# Tuning a minibinder against a phage terminase subunit

The target is the small subunit of a P27 family phage terminase, or possibly one domain of it.

Target sequence: MAKLKKPASIAKDEFKSQKFDELTQGRNFTASDIPTLAMLCHWHQIAQQCIDDMQTQDGIQVAYMNKLDDLKALPQIAVLKQASAEIRALNKQLGINDQAQNQDKKKTKKASLLTLVVKDRAKKSGGA

Starting binder: NKKIPVIMRLVDKDGDPDKPIKLIGYPKEPKKMAKEMYEIGEIMSQVLLDVYGIDTDPVIEPN

Here is the predicted structure of the unmutated complex.
């Protein structure tokens, strides 16, 4: 399928450029979709940065103990919740949800996405 | 450390169950705090689905 021309803000950012390619591969978007696609790439980047910030050698730290020994969610959780909601809304606006709604369309393997998240962290058991 | 971490595991339904996504918290009383970790885990499960397309089942183990 035809590749859309990336806006400069997307093309200059390696993460956003790769995400744009992933989102548009195998789908028919037009130039009028570009602002929505750019926003979607932005929210994906925000979500990934939050995950990266919470990553530890033992897993994703989602909570901490405050001064009163209460368990509190890390501030990134609220940002992730917002990013997730924005991504869900933008996917629906773009029609991307149909790949996950009916039956799993293959094309982008879930295992590949999980491996990409783990691999992009360069995280191993005990990694920095 | 005198606090026992709660590690909630989110297991990818299509993935390797031996490689869960681990969510870590440090509750004062693991049984009592499981409720809060469960709530955070539901948020993270939805995030993983919306952002990465990973459908997970949460499993909570206090230790």
């Amino acid at each position: 399928m035809a590749k859309l021309k990336k806006p400069a803000s997307i093309a200059k950012d390696e993460f956003k450029s790769q995400k744009f390619d992933e989102l548009t591969q195998g789908r028919n978007f037009t130039a009028s979709d570009i602002p929505t696609l750019a926003m979607l790439c932005h929210w994906h980047q925000i979500a990934q940065q939050c995950i990266d910030d919470m990553q530890t050698q033992d897993g994703i730290q989602v909570a901490y103990m405050n001064k009163l020994d209460d368990l509190k969610a890390l501030p990134q959780i609220a940002v992730l919740k917002q990013a997730s909601a924005e991504i869900r809304a933008l996917n629906k606006q773009l029609g991307i949800n149909d790949q996950a709604q009916n039956q799993d369309k293959k094309k982008t393997k879930k295992a590949s996405l999980l491996t990409l998240v783990v691999k992009d962290r360069a995280k191993k058991s005990g990694g920095a | 450390n005198k606090k026992i971490p709660v590690i909630m595991r989110l297991v990818d339904k299509d993935g390797d169950p031996d490689k869960p996504i681990k969510l870590i918290g440090y509750p004062k009383e693991p049984k009592k705090m499981a409720k809060e970790m469960y709530e955070i885990g539901e948020i993270m499960s939805q995030v993983l689905l919306d952002v990465y397309g990973i459908d997970t089942d949460p499993v909570i183990e206090p230790n």

All structures and outcomes here are model predictions, and none has been checked by experiment.

## Round 1

Q: What does M44→Q + Y52→Q + I54→T do to the starting binder?

A: It is predicted to be very harmful, so the starting design remains the parent sequence. Binder M44 lies against target V62, I77 and L80, binder Y52 hydrogen-bonds to target Q48, and binder I54 has no lasting contact. With all three made polar, the binder cannot be placed reliably. A glutamine among oily side chains is a plausible cause, though it is not tested alone.

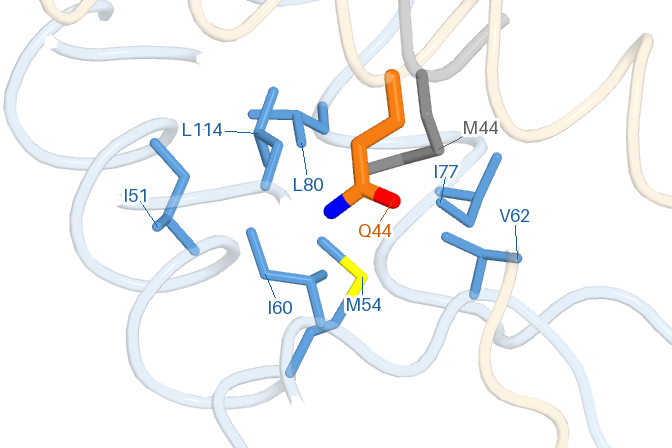
M44→Q near target V62, I77 and L80, with the old side chain gray, the new one orange and target residues blue. Throughout, dashed lines are the polar contacts of just the one model drawn; a bond that most other predictions lack is treated as absent in the text.

## Round 2

Q: How does K22→D + M37→L + D57→E fare?

A: It is predicted to be harmless, with no real gain, and is not kept. Binder position 22 loses its backbone hydrogen bond to target I60, and L37 keeps target L71 but no longer reaches V62. Binder position 57 stays off the interface. This design apparently tolerates those losses.

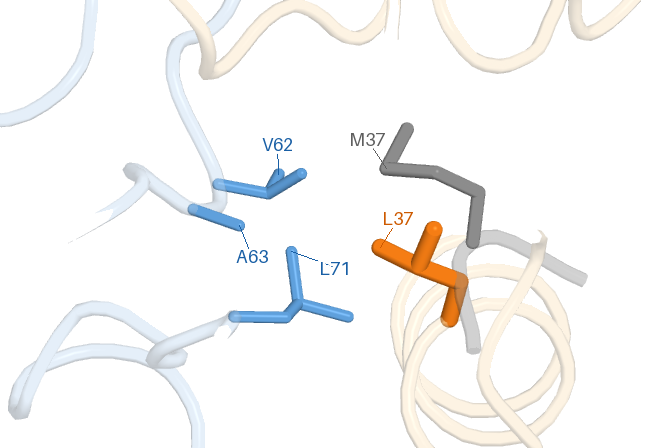
M37→L beside target V62, A63 and L71.

## Round 3

Q: What happens with K3→N + D14→T + M33→Y?

A: Predicted affinity rises, and all three enter the parent sequence. Binder M33 touches only target L71, whereas Y33 spreads across M65, D69, D70 and L71 and hydrogen-bonds to the D69 backbone. A broad ring with a hydroxyl suits this partly oily, partly polar patch. Binder N3 and T14 make no stable contacts, so the tyrosine is the likeliest contributor, though it is not isolated. The pose also shifts, bringing binder I7 onto target V62.

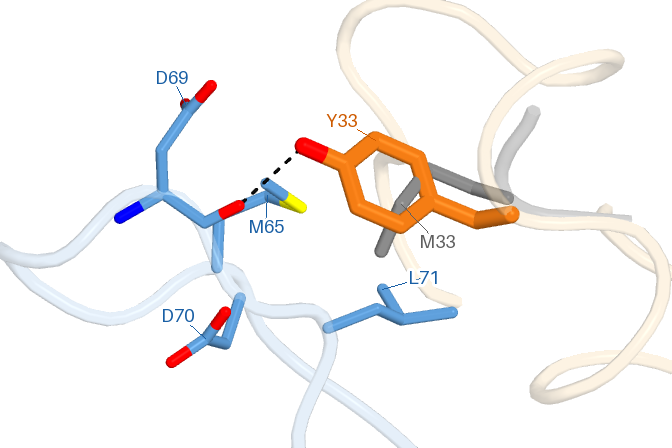
M33→Y against target M65, D69, D70 and L71, with the old binder overlaid on the new pose.

## Round 4

Q: Does A34→Q make a difference?

A: Computed binding is about unchanged, and the parent sequence stays. Neither alanine nor glutamine at this binder helix position holds a contact with the target, which probably explains why the longer, polar side chain matters so little.

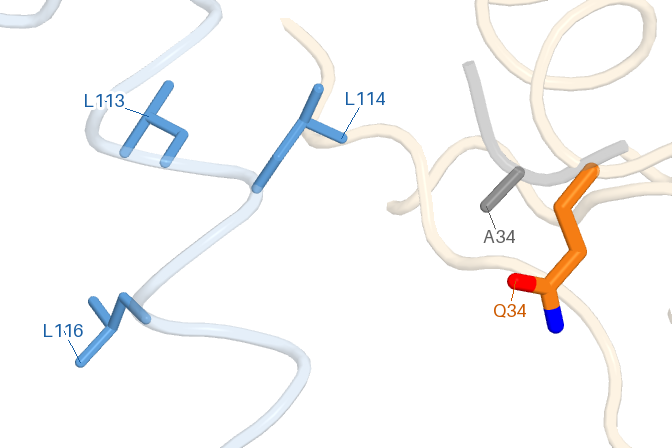
A34→Q with target L113, L114 and L116.

## Round 5

Q: What is the effect of Y33→N + M37→Q + E61→Q?

A: It is expected to hurt and is dropped. The small binder N33 keeps only target L71, giving up M65, D69, D70 and the hydrogen bond. Binder Q37 also rests on target L71, while binder position 61 stays out of contact. Losing the ring's coverage is the most natural explanation.

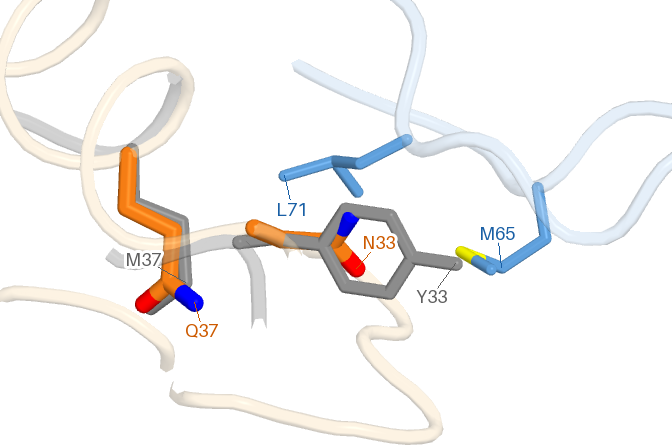
Y33→N and M37→Q near target M65 and L71, with the old binder overlaid on the new pose.

## Round 6

Q: How does K22→F + Y33→M + K35→N compare with the parent sequence?

A: It is inferior by the score and is set aside. Restoring methionine at binder position 33 shrinks its footprint to target L71 again. Binder F22 preserves the backbone bond to target I60, and position 35 has no partner either way. New contacts with target L116 and V117 do not appear to make up for the missing tyrosine.

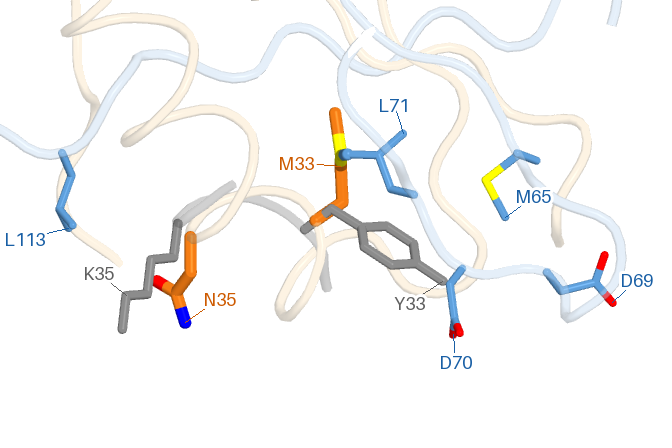
Y33→M and K35→N with target M65, D69, D70, L71 and L113.

## Round 7

Q: What comes of L23→V + V47→S + Y52→T?

A: Computed binding goes down, so nothing carries forward. Binder position 23 loses target V62, position 47 keeps target L80 but loses S84, and position 52 lets go of target Q48 and I51. Each replacement is smaller and probably fills its space less well, but their costs cannot be separated.

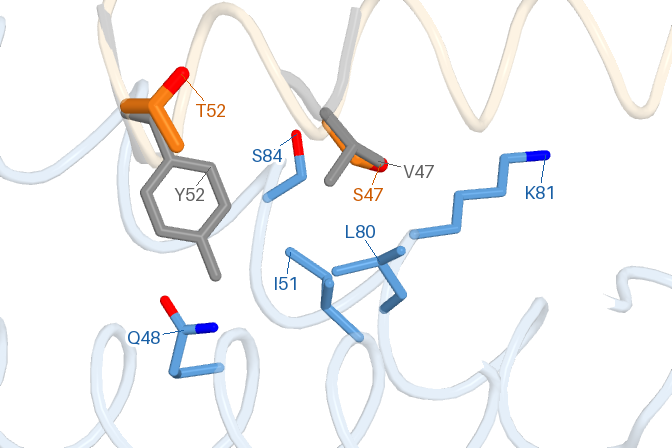
V47→S and Y52→T near target Q48, I51, L80 and S84.

## Round 8

Q: What does the charge reversal R9→E do?

A: It is predicted to be harmless but brings no advantage, so the binder keeps R9. In this design, neither side chain at that strand position has a regular partner on the target, which fits the indifference to charge.

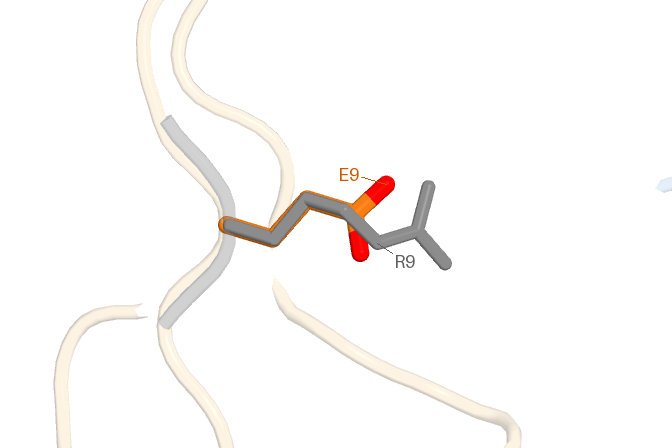
R9→E with the old binder overlaid on the new pose and no target residue near enough to draw.

## Round 9

Q: What follows from Y52→F?

A: It is predicted to be helpful and joins the parent sequence. The binder's ring still lies against target Q48 and I51, but without a hydroxyl it cannot hydrogen-bond to Q48. Elsewhere, binder E36 gains contact with target L71. The ring seems to be the useful part at position 52, and the hydrogen bond may not repay the cost of taking a hydroxyl out of water.

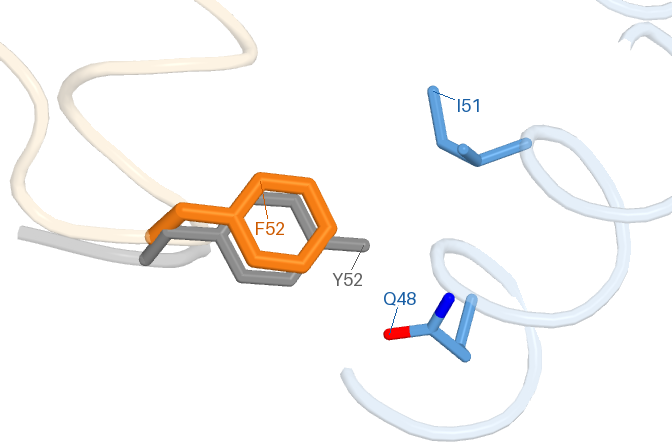
Y52→F beside target Q48 and I51.

## Round 10

Q: Where does I24→S + Y33→M + D57→Y lead?

A: Predicted affinity falls, and the parent sequence stands. Binder I24 touches target D58 through Q61 and forms backbone hydrogen bonds with I60, V62 and A63. Serine retains only the D58 contact and the bonds to I60 and V62. Binder M33 merely grazes target L71, and binder Y57 finds no partner. Both the weakened strand pairing and the lost ring at 33 could contribute.

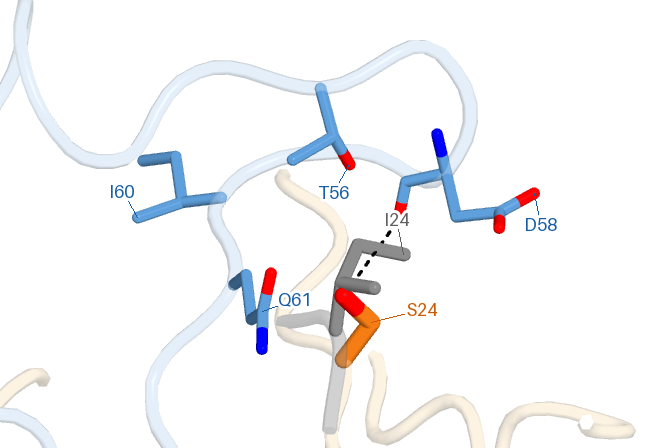
I24→S near target T56, D58, I60 and Q61, with the old binder overlaid on the new pose.

## Round 11

Q: How does the design respond to D50→K?

A: The mutation is predicted to be harmful and is discarded. Binder D50 forms a salt bridge with target R88 and a hydrogen bond with target S84. Lysine loses both and sets a positive charge near that arginine. As the only change, it suggests that this spot favors an acidic side chain.

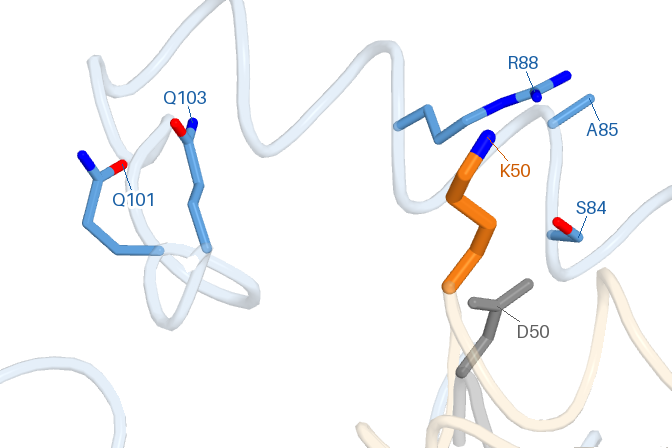
D50→K near target S84, A85 and R88.

## Round 12

Q: What about M8→V?

A: Computed binding goes down, and the binder keeps M8. Neither residue holds a contact with the target, so direct contacts do not explain the result. The pose shifts, separating binder I7 from target V62 and breaking the backbone bond between binder I24 and target A63. The effect may come indirectly, through the binder's own fold.

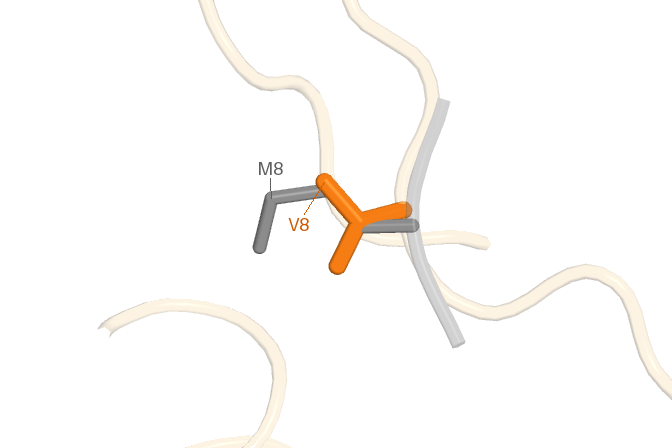
M8→V, with no target residue near enough to draw.

## Round 13

Q: What does K2→P + I4→S + Q46→R bring?

A: It is superior by the score and becomes the parent sequence. Binder S4 hydrogen-bonds to the backbone of target D120, where I4 has no partner, and binder K28 settles against target D69. Binder P2 makes no lasting contact. Binder R46 gives up glutamine's hydrogen bonds to the backbone of target Q103 and K105 and sits near the positive R88. That looks unfavorable, so the gain may come in spite of it, and no one mutation can be credited.

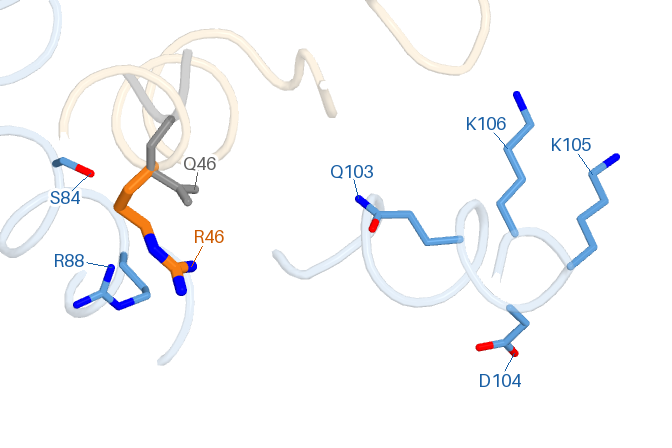
Q46→R with target S84, R88, Q103 and K105.

## Round 14

Q: How does I7→T + M8→V + K22→E turn out?

A: It is expected to hurt and is not adopted. The smaller, more polar binder T7 loses target V62, and binder V8 loses a faint touch on target V117. Binder E22 maintains the backbone bond to target I60. Since M8→V is unfavorable alone in round 12, it may account for some or all of this drop.

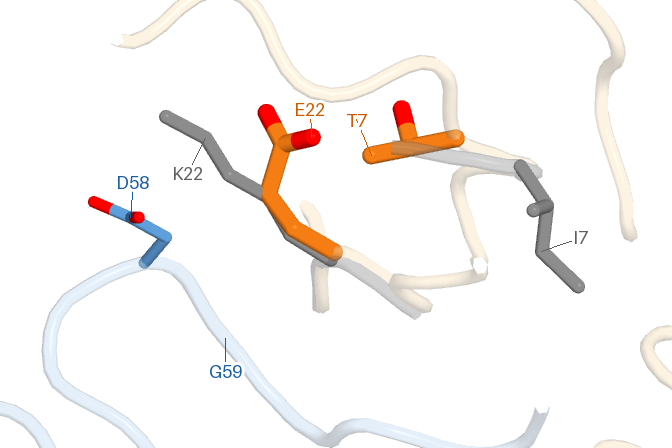
K22→E and I7→T with target D58 and G59, the old binder overlaid on the new pose.

## Round 15

Q: What does M37→L do on its own?

A: Predicted affinity falls steeply, so M37 stays. Leucine presses more firmly on target L71, but the pose moves, and binder E36 loses target L71 while binder K28 loses target M65. The same mutation is tolerated in round 2, with different companions and before Y33 arrives. Perhaps a branched side chain crowds this area once the tyrosine is present, though the contacts do not explain so large a drop.

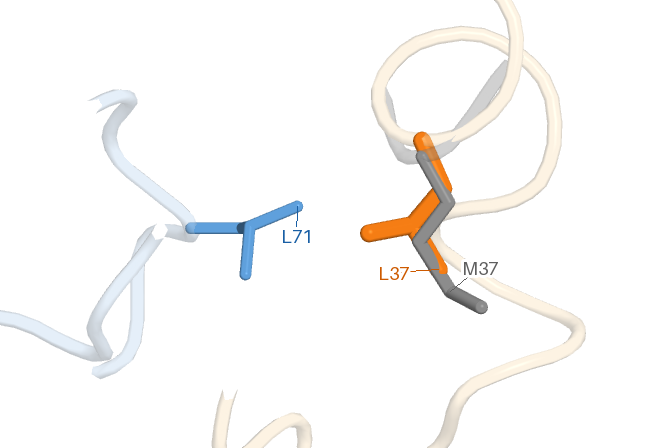
M37→L beside target L71, with the old binder overlaid on the new pose.

## Round 16

Q: What is the result of M8→V + M37→L + M44→Y?

A: It is far inferior by the score and is rejected. Binder Y44 meets target I60 and L80 in place of methionine's V62, I77 and L80, and binder I24 loses its backbone bond to target A63. The rigid ring may fit poorly here. However, binder V8, off the interface, and L37, against target L71, are each unfavorable alone, so the tyrosine's share is unknown.

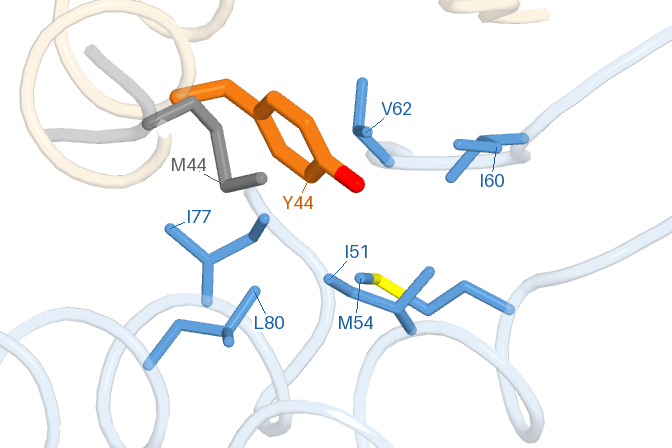
M44→Y among target I60, V62, I77 and L80.

## Round 17

Q: How does I7→T + G25→V + I60→L affect the binder?

A: Computed binding goes down sharply, leaving the parent sequence in place. Binder T7 again loses target V62, and binder L60 loses light contacts with target L113 and L116. Binder G25 only brushes the target's strands, whereas valine leans into target A63 and L71, and the neighboring binder I24 loses its backbone bond to A63. Added bulk may disturb the strand pairing, although this is not isolated.

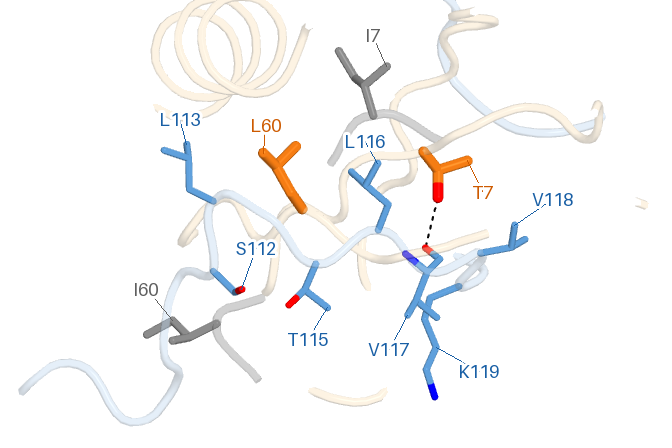
Binder I60→L and I7→T near target L113, L116 and V117, with the old binder overlaid on the new pose.

## Round 18

Q: What happens with K13→Y + M44→I + D57→S?

A: It is expected to hurt badly and is not kept. The binder takes a different pose, in which I44 touches target I77 but neither V62 nor L80. Binder Y13 loses glancing contacts with target K106 and T108, and binder position 57 remains unengaged. Isoleucine is oily too, so methionine's reach and flexibility may be what counts.

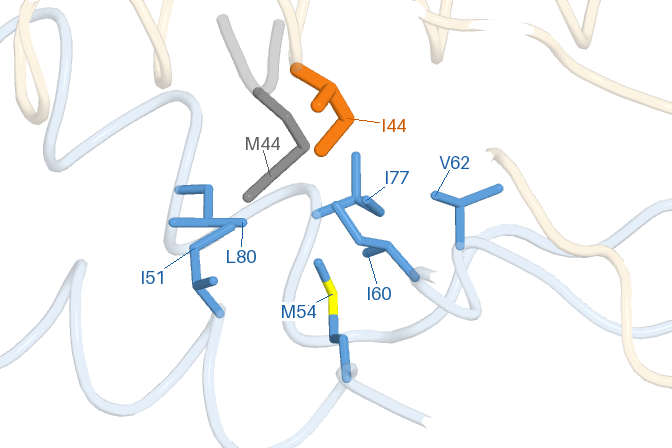
M44→I among target V62, I77 and L80.

## The best design and what the target wants

The best design is the one from round 13, far superior to the start by the score and with a confidently predicted interface. It carries K2→P + K3→N + I4→S + D14→T + M33→Y + Q46→R + Y52→F.

Final binder: NPNSPVIMRLVDKTGDPDKPIKLIGYPKEPKKYAKEMYEIGEIMSRVLLDVFGIDTDPVIEPN

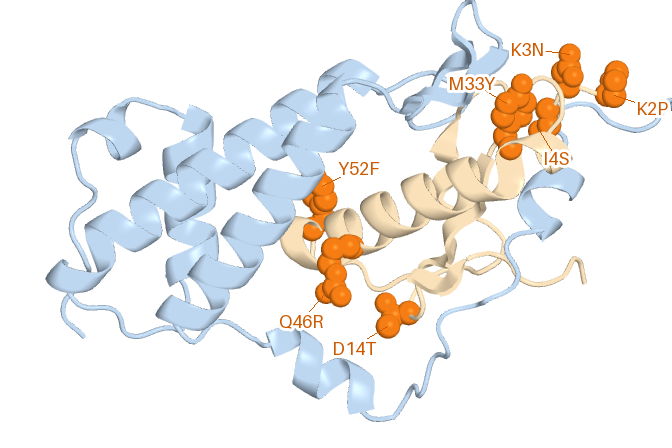
The whole final complex, with the target pale blue, the binder pale orange and side chains that differ from the start shown as orange spheres.

The predictions favor a binder that pairs a strand with the target's backbone at I60, V62 and A63. Binder residues 22 to 24 make that pairing, supported by hydrophobic I7, L23 and I24 and followed by a glycine at 25.

Along the binder's helix, they favor oily side chains at I40, I43, M44, V47 and V51, facing target V62, I77, L80 and I87. Flexible methionine looks best at 44, since every variant replacing it fares far worse, though always alongside other mutations. Aromatic rings flank this stretch: tyrosine at 33 for target M65 and D69 to L71, and phenylalanine at 52 for target I51. An acidic residue at binder position 50 complements target S84 and R88.

The predictions argue against shrinking these side chains, making the oily ones polar, or putting lysine at 50. They also disfavor valine at binder position 8 and, in the final design, leucine at 37, even though the methionines there hardly touch the target.